Fitting a minibinder to a Cellvibrio STAS domain

How can a highly charged helical protein grip a surface that mixes greasy methionines with small residues and charged groups? Covering nonpolar atoms releases ordered water, but burying an unpaired charge costs energy. This is the problem posed by the target, a STAS domain-containing protein from Cellvibrio.

Target sequence: MSDQAVVVLPNRFDYGYHKEFQQKCTDYIGDELIKNIVFDFSRVEYLDSAALGMMMMWQRRAAASHKKMYIKGAKGATAQILAMANMQRLFDYL

Starting binder sequence: DDDDDDDDDEEEEEEDARELAEELRELAAETLRAARSMSPEQAIRLLEAYIRFLEDEAEELDASGEDRELAREVREQIDEYRKALRRVKRRARQ

Predicted starting complex, target first:
Amino acid sequence: MSDQAVVVLPNRFDYGYHKEFQQKCTDYIGDELIKNIVFDFSRVEYLDSAALGMMMMWQRRAAASHKKMYIKGAKGATAQILAMANMQRLFDYL
Amino acid sequence: DDDDDDDDDEEEEEEDARELAEELRELAAETLRAARSMSPEQAIRLLEAYIRFLEDEAEELDASGEDRELAREVREQIDEYRKALRRVKRRARQ
Repeated sequence: MSDQAVVVLPNRFDYGYHKEFQQKCTDYIGDELIKNIVFDFSRVEYLDSAALGMMMMWQRRAAASHKKMYIKGAKGATAQILAMANMQRLFDYL
Repeated sequence: DDDDDDDDDEEEEEEDARELAEELRELAAETLRAARSMSPEQAIRLLEAYIRFLEDEAEELDASGEDRELAREVREQIDEYRKALRRVKRRARQ
């Protein structure tokens, strides 16, 4: 889909990824051709609360720019943490 | 029109850190709100899982030593969730 961008998240999605995550989200939200942004969790084995907070922060910014965000590929403990944090209320799962 | 001028991003980094802290507080508010719509048993399980998750993160941050502001925010969150957990347990006994 030409209006979709995918952020492939690292094995450790924690605060150490903050600058790269911010740069990618800023670029995609600022791109008028992108309407859908996908967070790909297929490689993620660890995430922390800063990662959850960053997801929420950028989801709010994306929504303010009329863009939708999605979660793809979450498994195991990662999926359990996302469910615990009720992320399904903010993100559609692919 | 491809341009390699880089803006000084220290000011943006400080503002993003402040916004991240605000988003972590919003995440806590949403989590606590969700717990109120649950049975006491479900709320206790959710809050205990969240506290465990955050305590693991605090240990990681202590080991790294690099994210002192984030570590402080995480510890404040743990305290808030523990207060909420005590309230839910108290109400469940009444």

All structures and outcomes here are computed, with each predicted interface assessed by calculation rather than by experiment. Every round alters the binder and is compared with the baseline, the best design so far. Changes are carried forward only where stated.

1. Q: Leu24, in the binder's first helix, rests against target Ser49. What does L24K do?

A: It is expected to enhance affinity greatly and enters the baseline. Lys24 still lies against Ser49, while binder Ala49 gains contact with target Met84 and binder Asp67 loses target Tyr15. Lysine may suit a polar neighbor better or let the binder settle differently, but these contacts do not fully explain the gain.

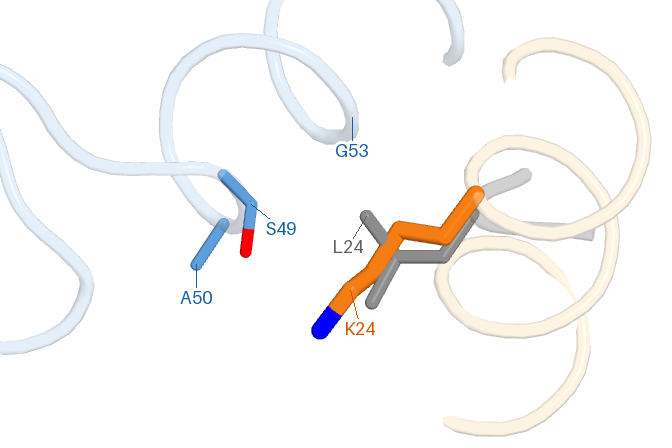
L24K near target Ser49, Ala50 and Gly53, with the old side chain gray, the new one orange and target residues blue. Throughout, dashed lines are the polar contacts of just the one model drawn; a bond that most other predictions lack is treated as absent in the text.

2. Q: Ala49, in the binder's second helix, now touches target Met84. How does A49V fare?

A: The calculation strongly disfavors it. Valine still meets Met84, but binder Glu60 loses contact with target Tyr46. The branched side chain may be too bulky here, nudging the helix out of position.

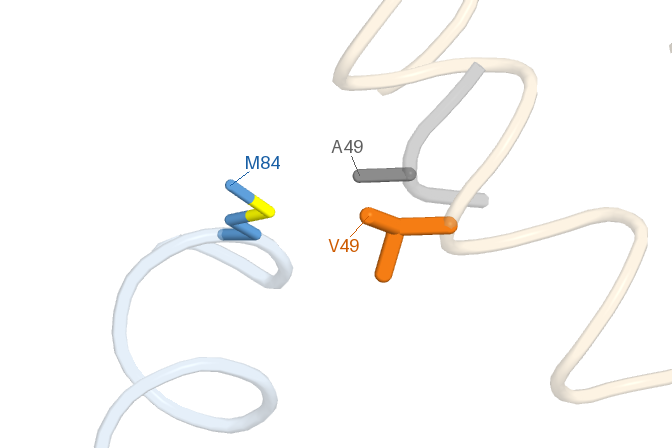
A49V beside target Met84.

3. Q: Binder Glu57, in the second helix, sits close to the like charge of target Asp48 and hydrogen-bonds to target Ser49, including its backbone. What follows from E57M?

A: Affinity is expected to fall sharply, and the binder can no longer be placed reliably. Methionine removes the charge but cannot reproduce the carboxylate's hydrogen bonds, which probably outweigh any repulsion from Asp48.

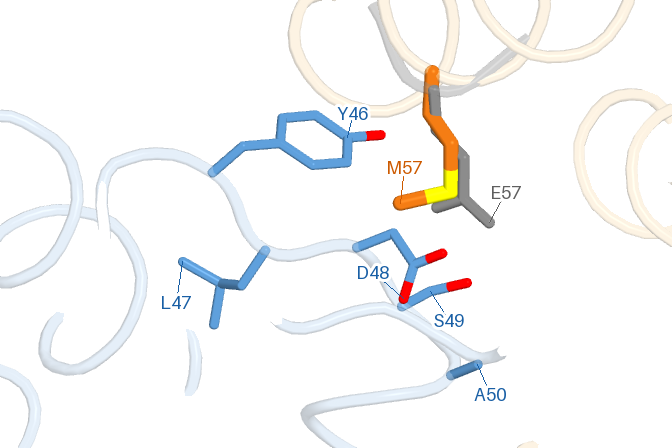
E57M laid onto the baseline's pose, with target Tyr46, Leu47, Asp48, Ser49 and Ala50.

4. Q: Tyr50, also in the binder's second helix, leans on target Met84. What is the effect of Y50G?

A: It is predicted to be very harmful. Gly50 hardly reaches Met84. The likely costs are the loss of an aromatic face against methionine and glycine's tendency to loosen a helix.

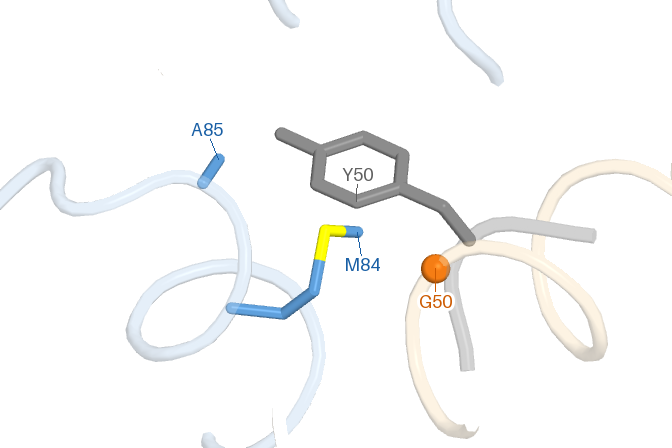
Y50G with target Met84 and Ala85.

5. Q: From the first helix, binder Leu20 covers target Tyr15, Gly53 and Met54. How does L20A compare?

A: It is heavily disfavored by the calculation, which finds no dependable binding arrangement. Glycine's lack of a side chain leaves room on the target that leucine can fill, and alanine is presumably too short to do so.

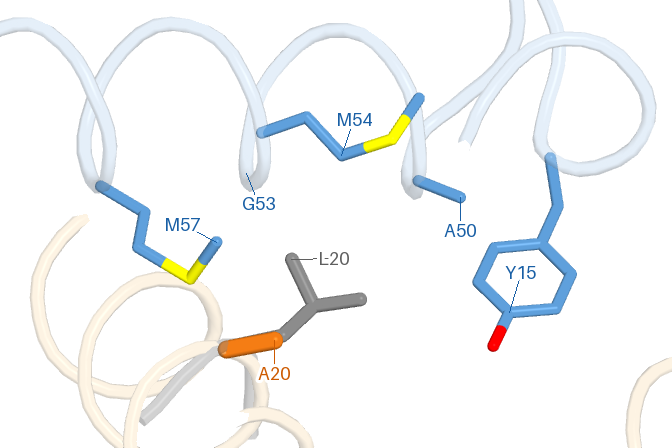
L20A laid onto the baseline's pose, with target Tyr15, Ala50, Gly53, Met54 and Met57.

6. Q: Binder Glu23 lies across target Gly53, Met56 and Met57 and forms a salt bridge with target Arg60; binder Lys24 touches target Ser49. What happens with E23K/K24R?

A: A large loss of affinity is expected. Lys23 keeps the packing but brings a positive charge close to Arg60, and Arg24 only grazes Ser49 and Gly53. Repulsion is a plausible cause, though the two changes cannot be judged separately.

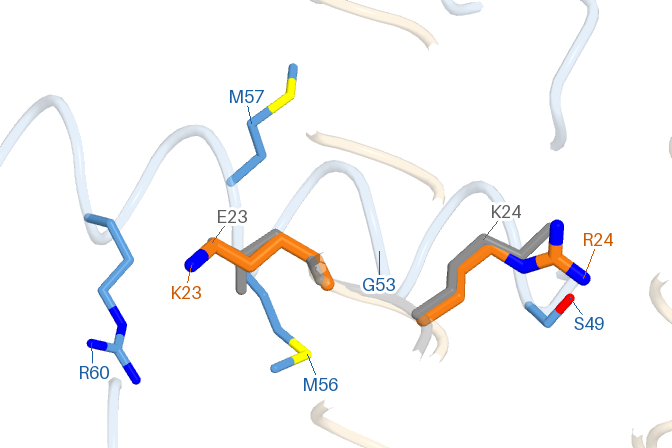
E23K/K24R with target Ser49, Gly53, Met56, Met57 and Arg60.

7. Q: In the binder's second helix, Leu54 just brushes target Ser49, to which binder Glu57 hydrogen-bonds. What does L54V/E57D do?

A: The pair is predicted to be very harmful, leaving the binder's placement uncertain. Aspartate keeps the charge but is one carbon shorter, so it may miss the hydrogen bonds. Valine, a poorer helix former than leucine, could also contribute.

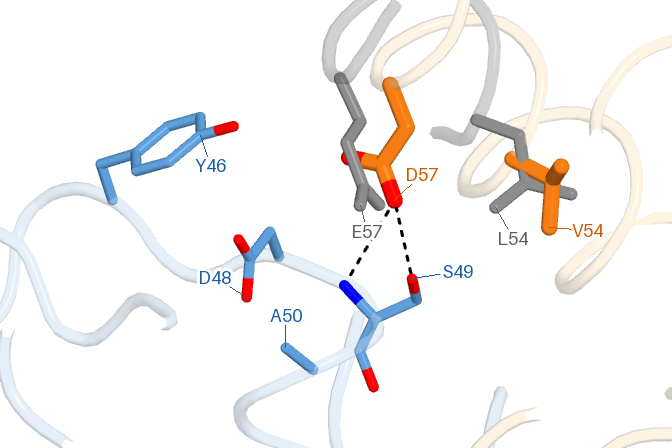
L54V/E57D with target Tyr46, Asp48, Ser49 and Ala50.

8. Q: Along the binder's first helix, Leu27 contacts target Leu52 and Met56, and Glu30 pairs with target Arg89. How does L27V/E30I fare?

A: The calculation disfavors it by a wide margin and yields no trustworthy complex. Valine shortens a nonpolar contact, isoleucine cannot form a salt bridge, and both branch close to the helix backbone. Either change could be responsible.

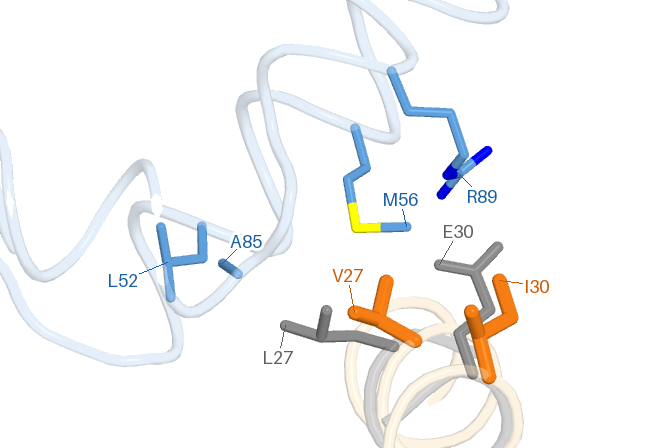
L27V/E30I laid onto the baseline's pose, with target Leu52, Met56, Ala85 and Arg89.

9. Q: Glu19, in the binder's first helix, touches target Met57 and forms a salt bridge with target Arg61. What comes of E19Y?

A: This change is expected to reduce affinity. Tyr19 keeps the Met57 contact, but the ring apparently adds nothing that makes up for the lost charge pair.

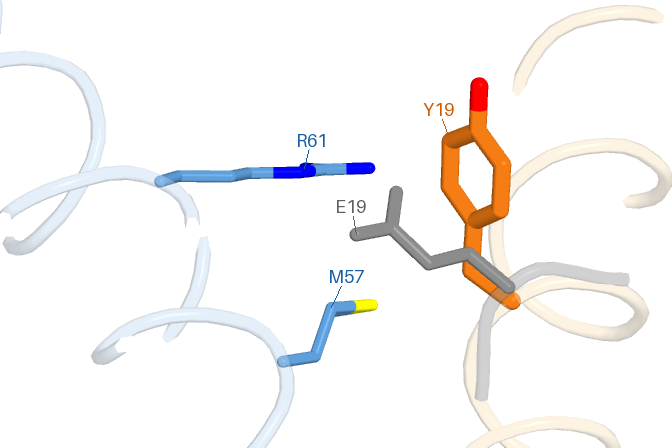
E19Y with target Met57 and Arg61.

10. Q: In the baseline, Asp16 of the binder's first helix makes only glancing contact with target Gln22 and Arg61. What does D16F do?

A: It is predicted to be helpful and joins Lys24 in the baseline. Phe16 settles against target Tyr15, His18, Met54 and Met57. The ring probably succeeds by covering aromatic and methionine surfaces that the short acid left unused.

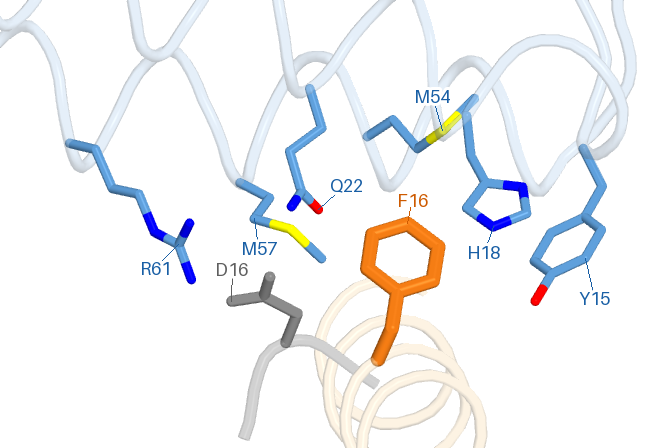
D16F with target Tyr15, His18, Gln22, Met54, Met57 and Arg61.

11. Q: In this new baseline, binder Glu30 merely skims target Met56. What is the effect of E30N?

A: It is predicted to be harmless, with no gain either, so Glu30 stays. Asn30 makes no consistent contact with the target. The position seems peripheral, which tentatively points to L27V in round 8, although isoleucine may behave differently from asparagine.

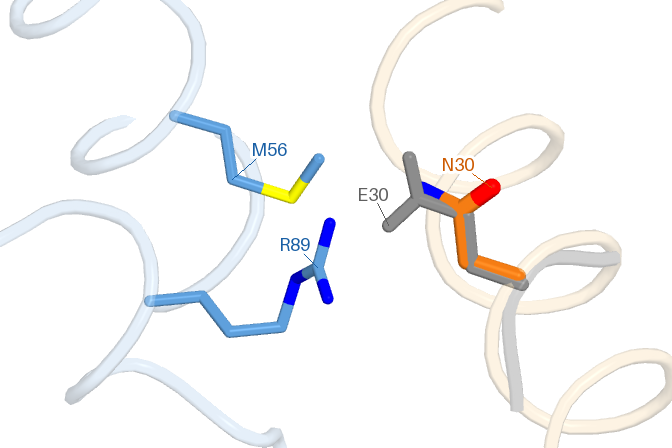
E30N with target Met56 and Arg89.

12. Q: Binder Phe16 lies against target Tyr15, His18, Met54 and Met57. How does F16S compare?

A: The calculation disfavors it. Ser16 gives up those contacts and scarcely reaches target Gln22. Serine and aspartate both trail phenylalanine, suggesting that the ring's packing matters more than simply removing a charge.

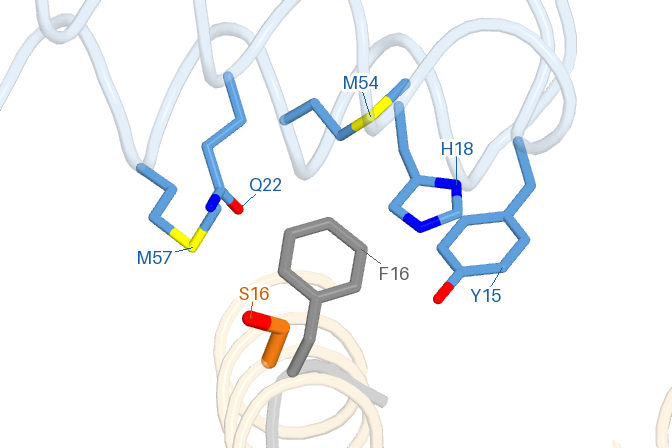
F16S with target Tyr15, His18, Gln22, Met54 and Met57.

13. Q: Binder Glu23 contacts target Gly53 and Met57 and pairs with target Arg60. What follows from E23N?

A: Expected affinity is about unchanged, and the baseline keeps Glu23. Asn23 hydrogen-bonds to Arg60 and lies against Gly53, Met56 and Met57, while binder Leu27 gains target Met87. A neutral hydrogen-bond acceptor seems able to replace the acid, something the lysine of round 6 could not offer.

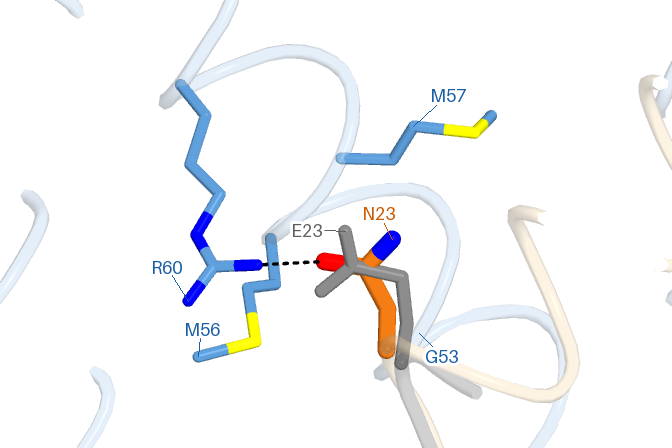
E23N with target Gly53, Met56, Met57 and Arg60.

14. Q: Binder Leu20 now contacts target Tyr15, Ala50, Gly53, Met54 and Met57, while binder Glu57 still hydrogen-bonds to target Ser49. What does L20M/E57N do?

A: It is expected to reduce affinity severely, and no convincing docked arrangement emerges. Methionine may fit less snugly than leucine, and asparagine lacks glutamate's reach and charge. Every variant that replaces Glu57 fares badly, making E57N a suspect, but L20M is never tested alone.

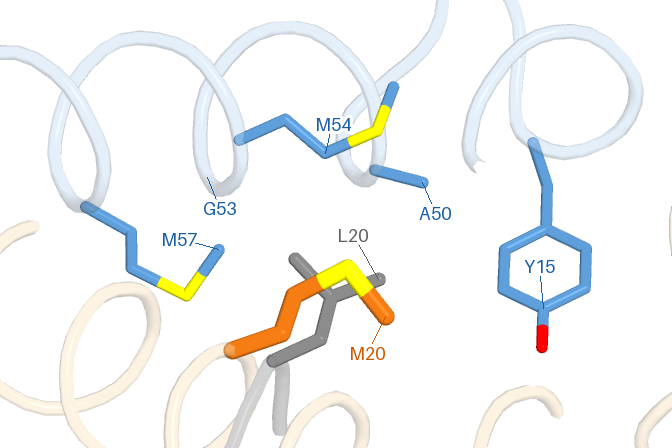
L20M with target Tyr15, Ala50, Gly53, Met54 and Met57.

15. Q: In the binder's second helix, Tyr50 rests on target Met84, while Glu60 touches target Tyr46 and forms a salt bridge with target Arg12. How does Y50F/E60R fare?

A: The pair is favored by the calculation, and both changes enter the baseline. Phe50 contacts target Ala85 as well as Met84. Binder Arg60 stays against Tyr46 but now faces a like charge in Arg12. Better nonpolar packing might offset that repulsion, or arginine might sit well on the tyrosine ring; neither change can be credited alone.

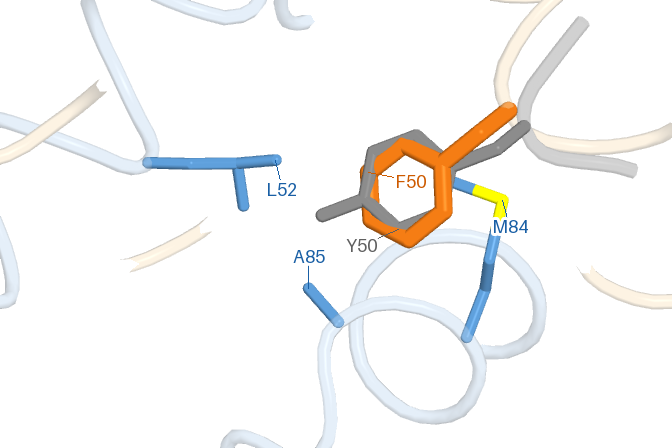
Y50F with target Leu52, Met84 and Ala85.

16. Q: Asp8, early in the binder's first helix, has no lasting contact with the target. What is the effect of D8E?

A: The calculation is essentially indifferent, and Asp8 remains. Glu8 also stays clear of the target, so its extra length presumably has nothing to act on.

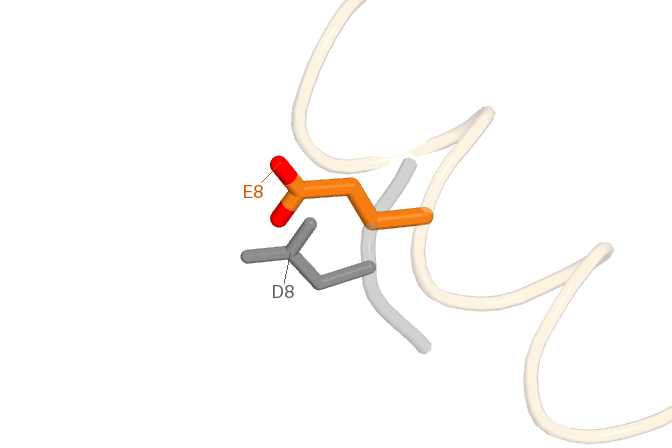
D8E, with no target residue close enough to be drawn.

The best design overall is the baseline from round 15, carrying D16F/L24K/Y50F/E60R. Its interface is confidently modelled, and it is predicted to bind far better than the starting design.

Final binder sequence: DDDDDDDDDEEEEEEFARELAEEKRELAAETLRAARSMSPEQAIRLLEAFIRFLEDEAERLDASGEDRELAREVREQIDEYRKALRRVKRRARQ

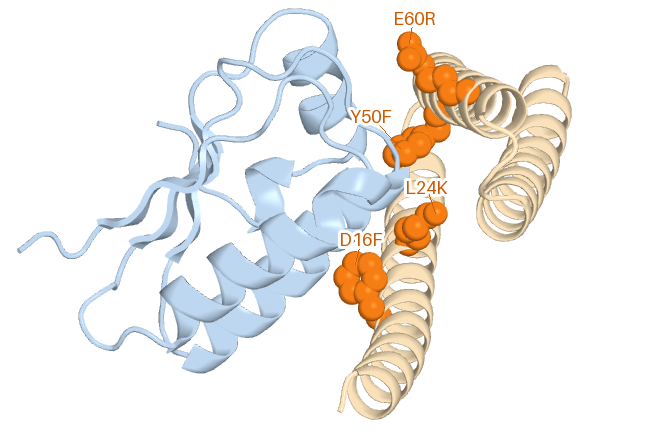
The whole final complex, with the target pale blue, the binder pale orange and side chains that differ from the start as orange spheres.

What does this target want? The predictions favor nonpolar packing from two binder helices, held in place by precise hydrogen bonds. On the first helix, they favor an aromatic ring at position 16 and leucine at 20, covering target Tyr15, Met54 and Met57. Lysine is preferred to leucine at 24, an acid to tyrosine at 19, and glutamate or asparagine serves at 23, opposite target Arg60. Binder Leu27, against target Leu52 and Met56, appears worth keeping.

On the second helix, the predictions favor a small residue at 49 and an aromatic one at 50, both against target Met84, with glutamate at 57 bonding to target Ser49. Binder Phe53 packs broadly between target Leu47 and Met84, though it is never varied. Positions 8 and 30 tolerate the polar substitutions tried.

The calculations argue against shrinking binder residues 16, 20 or 50, enlarging Ala49, replacing Glu57 and, less certainly, placing a positive charge opposite target Arg60. A nearby like charge is not in itself reason to replace a residue: the best predicted design keeps one beside target Asp48 and another beside target Arg12.